Student: The target is a putative pre-16S rRNA nuclease from the Patescibacteria group, with this sequence: MRILGIDYGDKKIGLAFGDSTVGVAVPLDVVPNRGEETIRVFAKRVSAEDIDMIVVGVPLSTGGHHSSAQLDKTRAFIKALEGAISIPVVEEDESYTTAESIRLQREEGSDAEEDALAAMLIVQQYLGRRIERT

The starting design is a 92-residue minibinder: SEEAMRKFKKIAKRLMKEIHDIAMASKQIREWRKAGRMKEANALRKEFFKDANAKLAEVKKLRGAKGLADYEISVYDMLIDYLQELKERNSN

Folding the sequences together gives this model.
Amino acid sequence: MRILGIDYGDKKIGLAFGDSTVGVAVPLDVVPNRGEETIRVFAKRVSAEDIDMIVVGVPLSTGGHHSSAQLDKTRAFIKALEGAISIPVVEEDESYTTAESIRLQREEGSDAEEDALAAMLIVQQYLGRRIERT
Amino acid sequence: SEEAMRKFKKIAKRLMKEIHDIAMASKQIREWRKAGRMKEANALRKEFFKDANAKLAEVKKLRGAKGLADYEISVYDMLIDYLQELKERNSN
């Protein structure tokens, strides 16, 4: 399967590409988050690049009593994305991971390489779990 | 750097597509062997090893370059490991 990885942020969204047959992820672009316009761009990209699945990193908290504001925003994004595309959108838990650490630094002016690397690590974690089951 | 990342993204995406095709050949060999289509399986197996060996040599050359970032090393090492696993699966 061809996988598009997403590291969602309020201002920027990091992208990565994965292949579940090969078991490897690579960084792609970082794009500005422009709400509905960005959703339409992703729908076009999914079709143009024959993407079979989207993986979105989510900061799930084990033992937390309420969702983070970032989790709520990320899930609202996922719902909007699902409305615009016909392929599966899957959450990947990235709590307390290297990808989460990179994402938190983006607000302080992280560069595009760091944002795309976060998305790559999200997909690589997803593929690592999947490979172990096959 | 931004230029290094751009070059790596282009190379890595191409390698993943090509290695995917090699992996599909490996799957097809197994399916033809199960179906008793041994002439077809053996012919594809020869082409598979030619392609897999050529690709493995290419990725190893890229891996051997100086100044690779940690993420570049990680990707190339995973691709090498995968290609070696595919060859092992088809070595009988």
């Amino acid at each position: 399967m061809r996988i598009l990885g997403i590291d969602y942020g309020d201002k920027k969204i990091g992208l990565a590409f994965g292949d579940s047959t090969v078991g490897v992820a690579v960084p792609l672009d970082v794009v500005p988050n422009r709400g509905e316009e960005t959703i339409r761009v992703f729908a076009k990209r999914v079709s143009a690049e024959d993407i079979d699945m989207i993986v979105v990193g989510v900061p799930l908290s084990t033992g937390g009593h309420h969702s983070s504001a970032q989790l709520d925003k990320t899930r609202a994004f996922i719902k909007a994305l699902e409305g615009a595309i016909s392929i599966p959108v899957v959450e990947e838990d990235e709590s307390y991971t290297t990808a989460e650490s990179i994402r938190l630094q983006r607000e302080e002016g992280s560069d595009a390489e760091e944002d795309a690397l976060a998305a790559m690590l999200i997909v690589q974690q997803y593929l690592g779990r999947r490979i172990e089951r096959t | 750097s931004e230029e290094a990342m751009r070059k790596f993204k282009k190379i890595a995406k191409r390698l993943m597509k090509e290695i995917h095709d090699i992996a599909m050949a490996s799957k097809q060999i197994r399916e033809w062997r199960k179906a008793g289509r041994m002439k077809e399986a053996n012919a594809l197996r020869k082409e598979f090893f030619k392609d897999a060996n050529a690709k493995l040599a290419e990725v190893k050359k890229l891996r051997g370059a100086k100044g690779l970032a940690d993420y570049e090393i990680s990707v190339y090492d995973m691709l090498i490991d995968y290609l070696q696993e595919l060859k092992e699966r088809n070595s009988n």

What is the site like?

Tutor: Target strands supply hydrophobic F17, V24, V26, P27 and L28, alongside charged R2, D19 and D29. A loop adds T21 and V22, and helices contribute E49, E113, L117 and M120, among others. The binder faces them with helices 1 and 3. All structures and binding effects here come from computation, not measurement.

Student: With that design as the baseline, what does K13T do?

Tutor: Predicted binding is about the same, so the baseline stays. K13, in helix 1, forms a salt bridge with target E49. The threonine candidate cannot be placed reliably, but the result suggests that this bridge is dispensable.

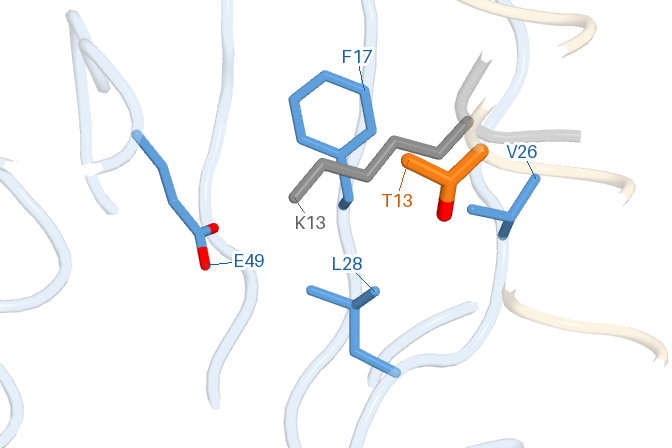
K13T near target F17, V26, L28 and E49, with the old side chain gray, the new one orange and target residues blue. The close-ups each come from a single predicted structure, whose polar contacts are dashed; the text counts only contacts that most of the models share.

Student: What about A12E with M16V?

Tutor: The predicted effect is negative. In helix 1, A12 rests on target V26, while M16 spans target F17, G18, D19, V24 and V26. The new pose is uncertain. A charge against valine or a shorter reach at 16 could be responsible, but the pair does not separate them.

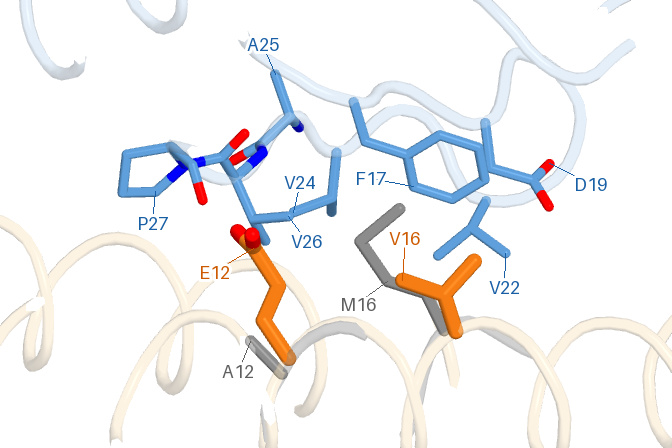
A12E and M16V, overlaid on the baseline pose, near target F17, D19, V24 and V26.

Student: And K17D?

Tutor: Predicted binding is much stronger, and this candidate becomes the baseline. K17, in helix 1, has no lasting target contact, whereas aspartate forms a salt bridge with target R2. Offering that arginine an opposite charge probably explains the gain, even though binder K13 now lies near R2 too.

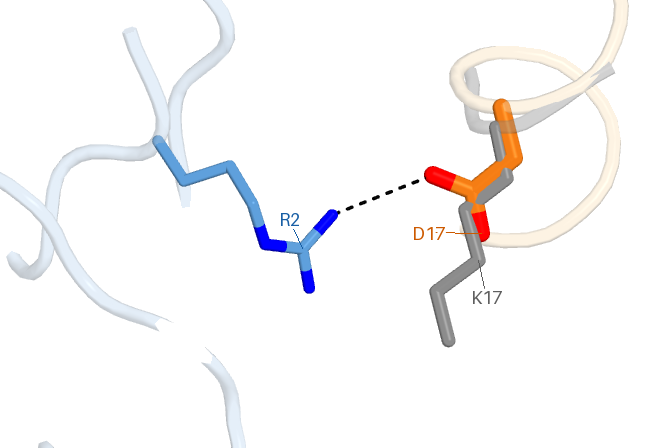
K17D beside target R2.

Student: How do D17N and H20M fare together?

Tutor: They are predicted to destabilize the complex greatly. Asparagine lacks the charge for pairing with target R2, and methionine cannot replace the hydrogen bond from H20 to target D19. Either loss could matter, and the resulting pose is unclear.

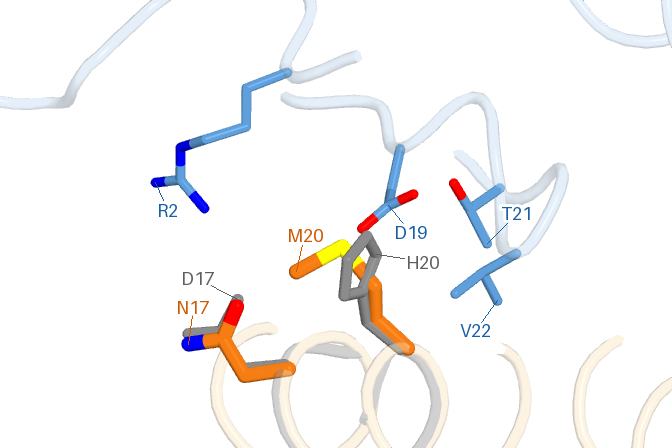
D17N and H20M, overlaid on the baseline pose, near target R2, D19, T21 and V22.

Student: What happens with L79I, in helix 3?

Tutor: The modelled interface deteriorates sharply. Both side chains touch target V24, so the contacts do not explain it. Perhaps branching next to the backbone fits poorly here.

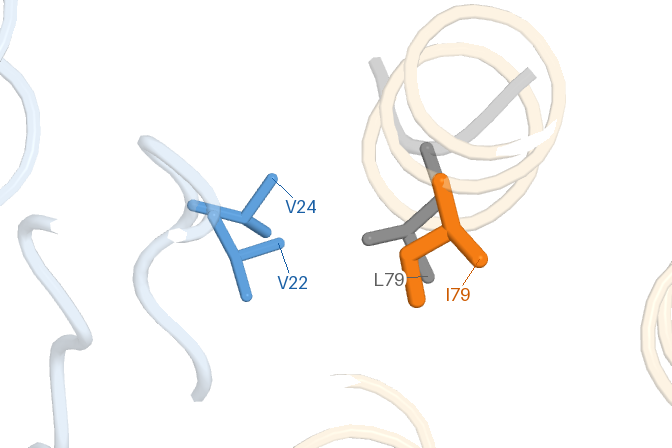
L79I near target V22 and V24.

Student: And I19F, in helix 1?

Tutor: It is expected to hurt a great deal. Phenylalanine meets target V22 just as isoleucine does, but its ring may be too bulky beside this loop.

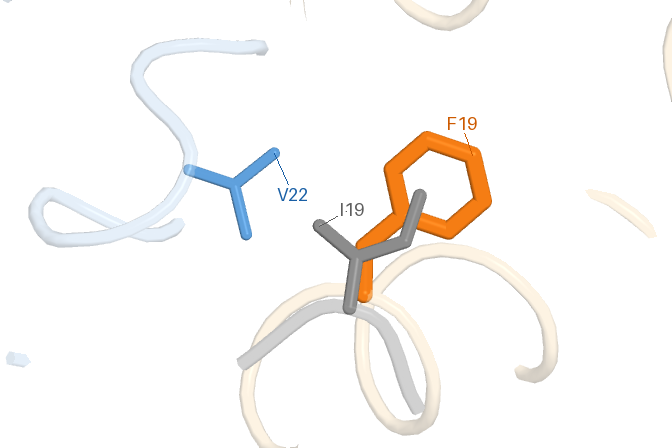
I19F beside target V22.

Student: What about S1Y, at the binder's N terminus?

Tutor: Predicted binding is weaker. Serine hydrogen-bonds to target E113, while tyrosine finds no consistent partner, which plausibly loosens this end.

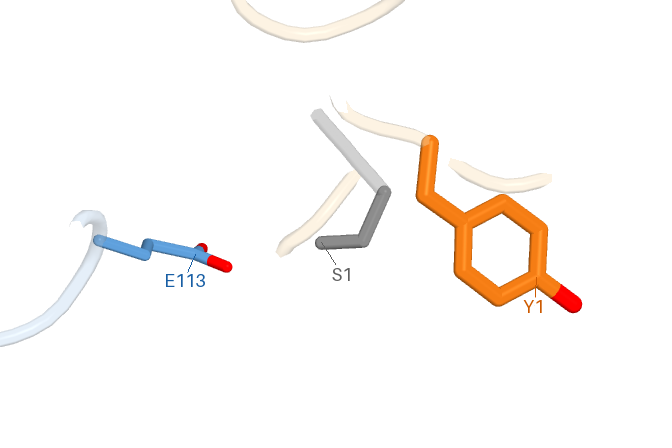
S1Y near target E113.

Student: What does I19K do?

Tutor: The predicted effect is strongly negative. No dependable pose emerges, but a charged lysine is probably a poor substitute for isoleucine against the nonpolar target V22.

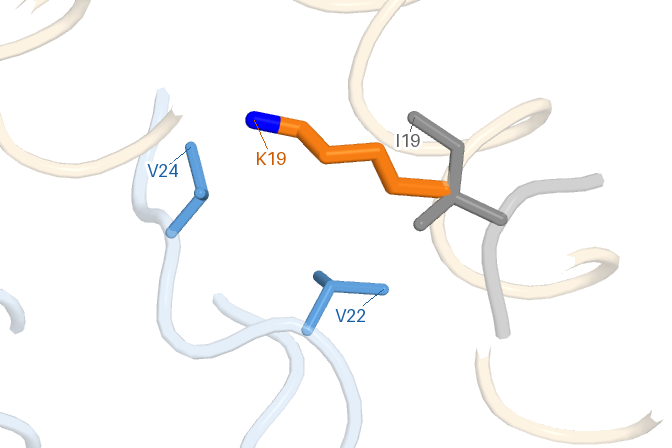
I19K near target V22 and V24.

Student: And Y82L, in helix 3?

Tutor: Predicted binding is much weaker. Tyrosine both leans on target V22 and hydrogen-bonds to the backbone of target T21. Leucine keeps the V22 contact but has no hydroxyl, suggesting that hydrophobic contact alone is insufficient here.

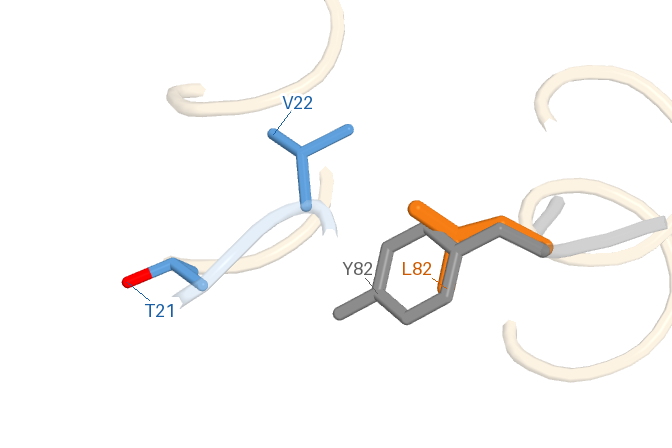
Y82L beside target T21 and V22.

Student: How does M16I fare?

Tutor: The modelled interface improves, and M16I joins K17D in the baseline. Isoleucine keeps the contacts with target F17, D19, V24 and V26, giving up G18. It may fill this patch with less flexibility to lose than methionine. The smaller valine appears only alongside A12E, so it offers no clean comparison.

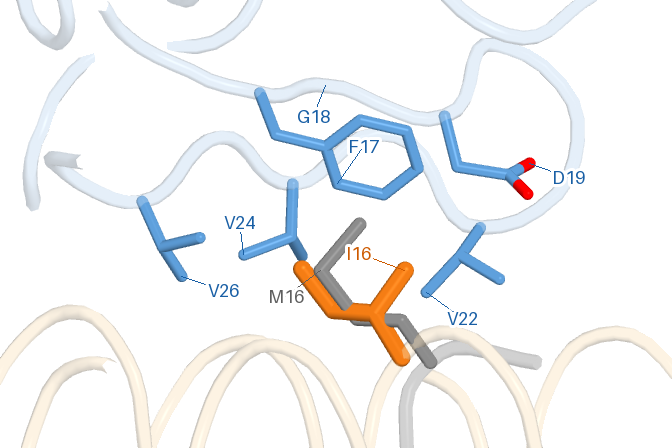
M16I among target F17, G18, D19, V22, V24 and V26.

Student: What about A12G with K13M?

Tutor: The pair is predicted to stabilize the complex, and both changes enter the baseline. Methionine keeps lysine's contact with target F17, adds target L28 and removes a positive charge near target R2. Glycine only grazes target V26, which binder F8 now reaches. Binder M5 gains target P27, while binder K9 loses P27 and its hydrogen bond to the L28 backbone. Less repulsion and rearranged packing are plausible causes, but neither change can take the credit alone.

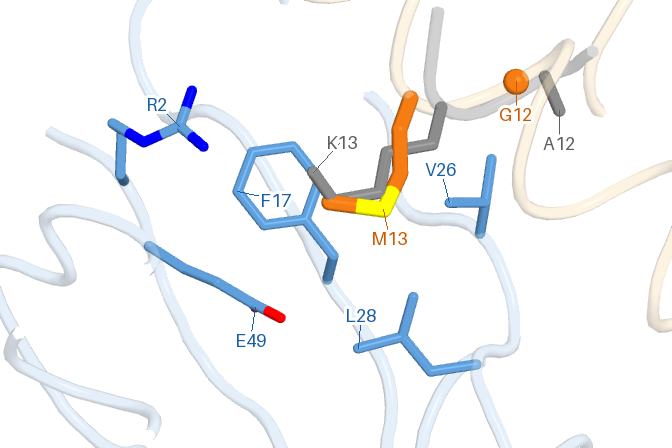
A12G and K13M near target R2, F17, V26, L28 and E49.

Student: And I16M with Y71R?

Tutor: Together they are expected to hurt badly. Methionine keeps isoleucine's partners and adds target V22. In helix 3, Y71 lies against target P27, L117 and M120; arginine trades P27 for target I102 and brings charge to a nonpolar patch. Binder S1 also loses its hydrogen bond to target E113, and binder K9 its salt bridge to target D29. Undoing M16I probably contributes, so arginine's share is uncertain.

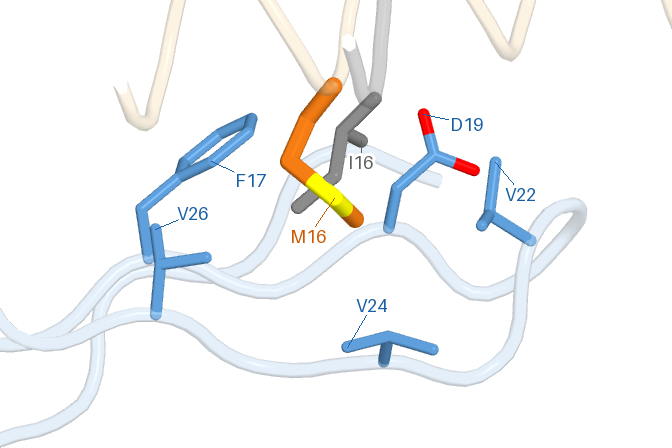
I16M near target F17, D19, V22, V24 and V26.

Student: What does D17W do?

Tutor: Its predicted effect is negative. Tryptophan reaches target F17 and removes a like charge near target D19, but gives up the salt bridge with target R2. That pairing seems worth more than the added packing.

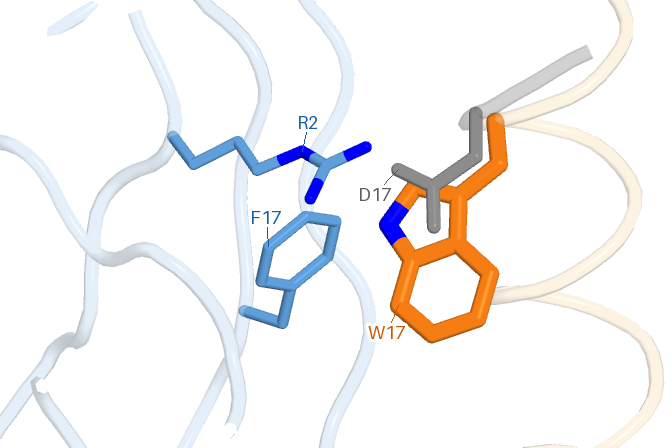
D17W near target R2 and F17.

Student: And I19V?

Tutor: Predicted binding is essentially unchanged, and the baseline keeps I19. Valine still touches target V22. Taken with the phenylalanine and lysine candidates, this suggests a preference for compact aliphatic side chains.

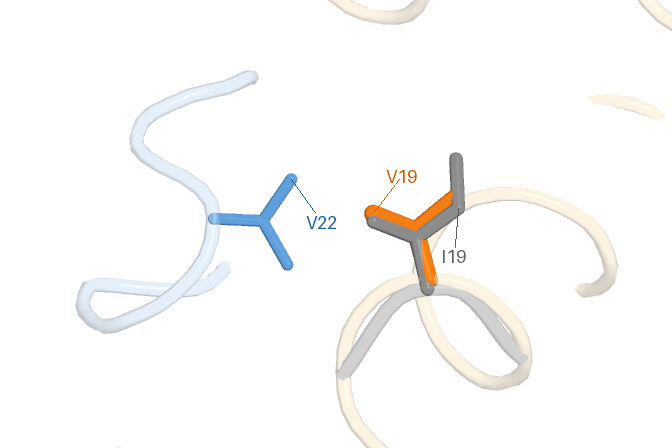
I19V beside target V22.

Student: What about S1N?

Tutor: The predicted effect is neutral, so S1 stays. Both residues make a backbone hydrogen bond with target E113. Small polar residues seem compatible with that contact in a way tyrosine is not.

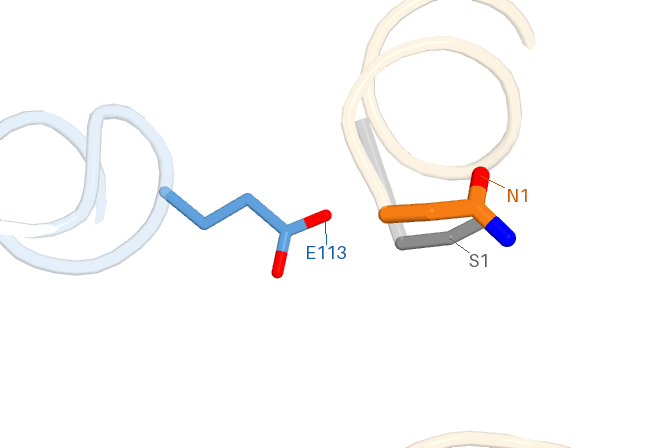
S1N near target E113.

Student: How do G12A and Y71M fare together?

Tutor: The modelled interface deteriorates. Methionine keeps target P27 and M120 but loses L117. Alanine settles back onto target V26, and binder K9 regains its earlier contacts, while binder S1, M5 and F8 lose target E113, P27 and V26, respectively. Either repacking along helix 1 or losing the aromatic ring could be the cause.

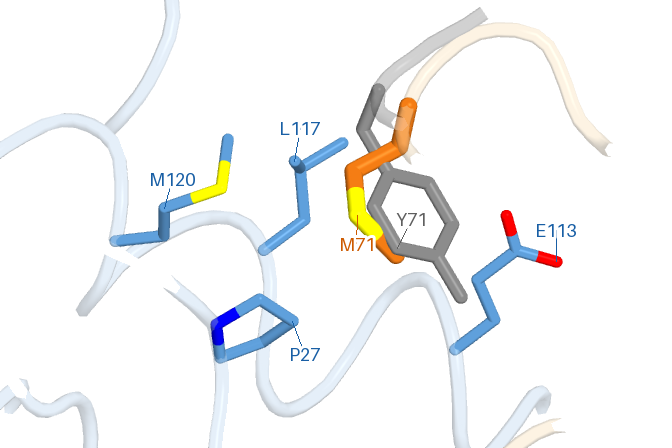
Y71M near target P27, E113, L117 and M120.

Student: And E2K, at the start of helix 1?

Tutor: It is expected to make little difference and is not kept. The backbone hydrogen bond with target E113 survives the charge reversal, and lysine's extra contact with E113 brings no evident benefit.

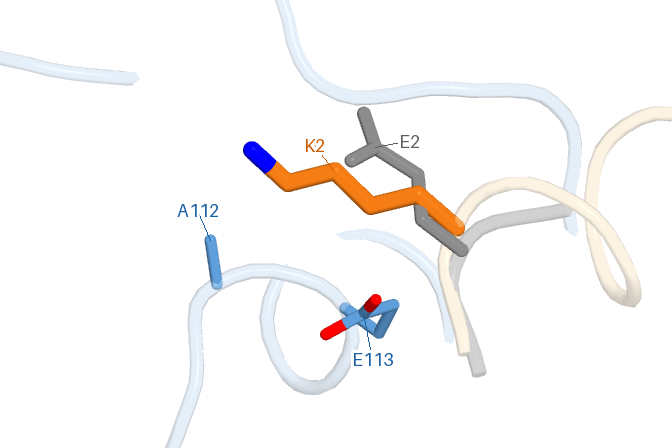
E2K near target A112 and E113.

Student: What about E2T?

Tutor: Predicted binding holds steady, and E2 stays. The same backbone bond with target E113 persists, which may be why the side chain matters little.

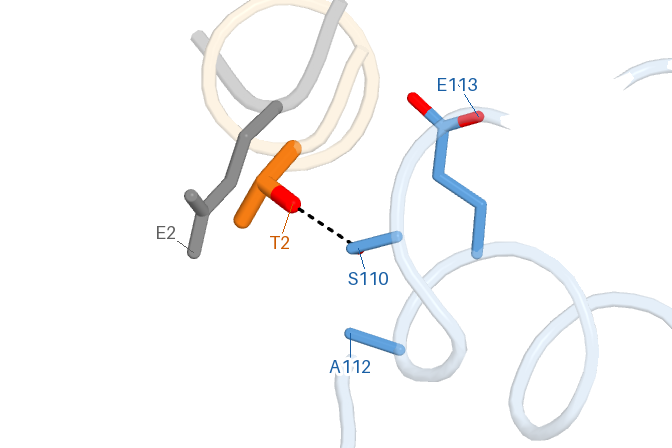
E2T near target S110, A112 and E113.

Student: And S91E?

Tutor: The modelled interface is about as good as before, and the baseline stands. Neither residue engages the target consistently from this loop near the binder's C terminus.

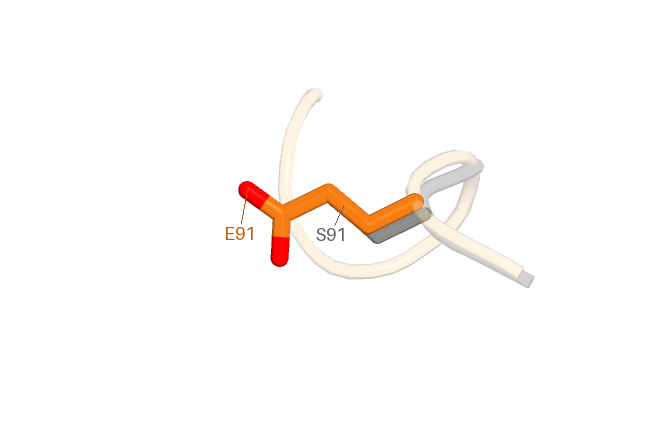
S91E, with no target residue close enough to draw.

Student: Which design comes out best overall?

Tutor: The one carrying A12G, K13M, M16I and K17D. Its predicted binding is much stronger than the starting design's, and its interface is modelled with confidence: SEEAMRKFKKIGMRLIDEIHDIAMASKQIREWRKAGRMKEANALRKEFFKDANAKLAEVKKLRGAKGLADYEISVYDMLIDYLQELKERNSN

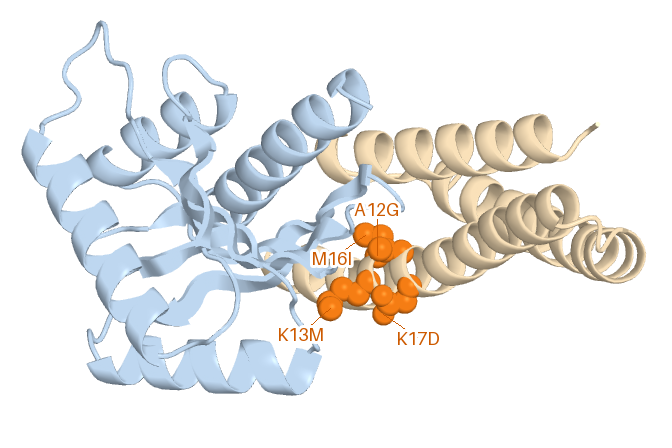
The final complex, with the target pale blue, the binder pale orange and side chains that differ from the start as orange spheres.

Student: So what does this target want from a binder?

Tutor: On helix 1, the predictions favor aspartate at 17 to pair with target R2, isoleucine at 16 on the hydrophobic strands, and isoleucine or valine at 19 against target V22. They favor G12 and M13 as a pair. On helix 3, they favor leucine at 79 against target V24 and tyrosine at 82 to bond with the target's T21 backbone. Binder H20 and Y71 look worth keeping, though that evidence comes from paired changes.

Binder positions 2 and 91 appear tolerant. The predictions argue against bulky aromatics at 1, 17 or 19, lysine at 17 or 19, and leucine at 82. Even a modest swap needs checking in its own setting: isoleucine is expected to help at 16 but to hurt greatly at 79.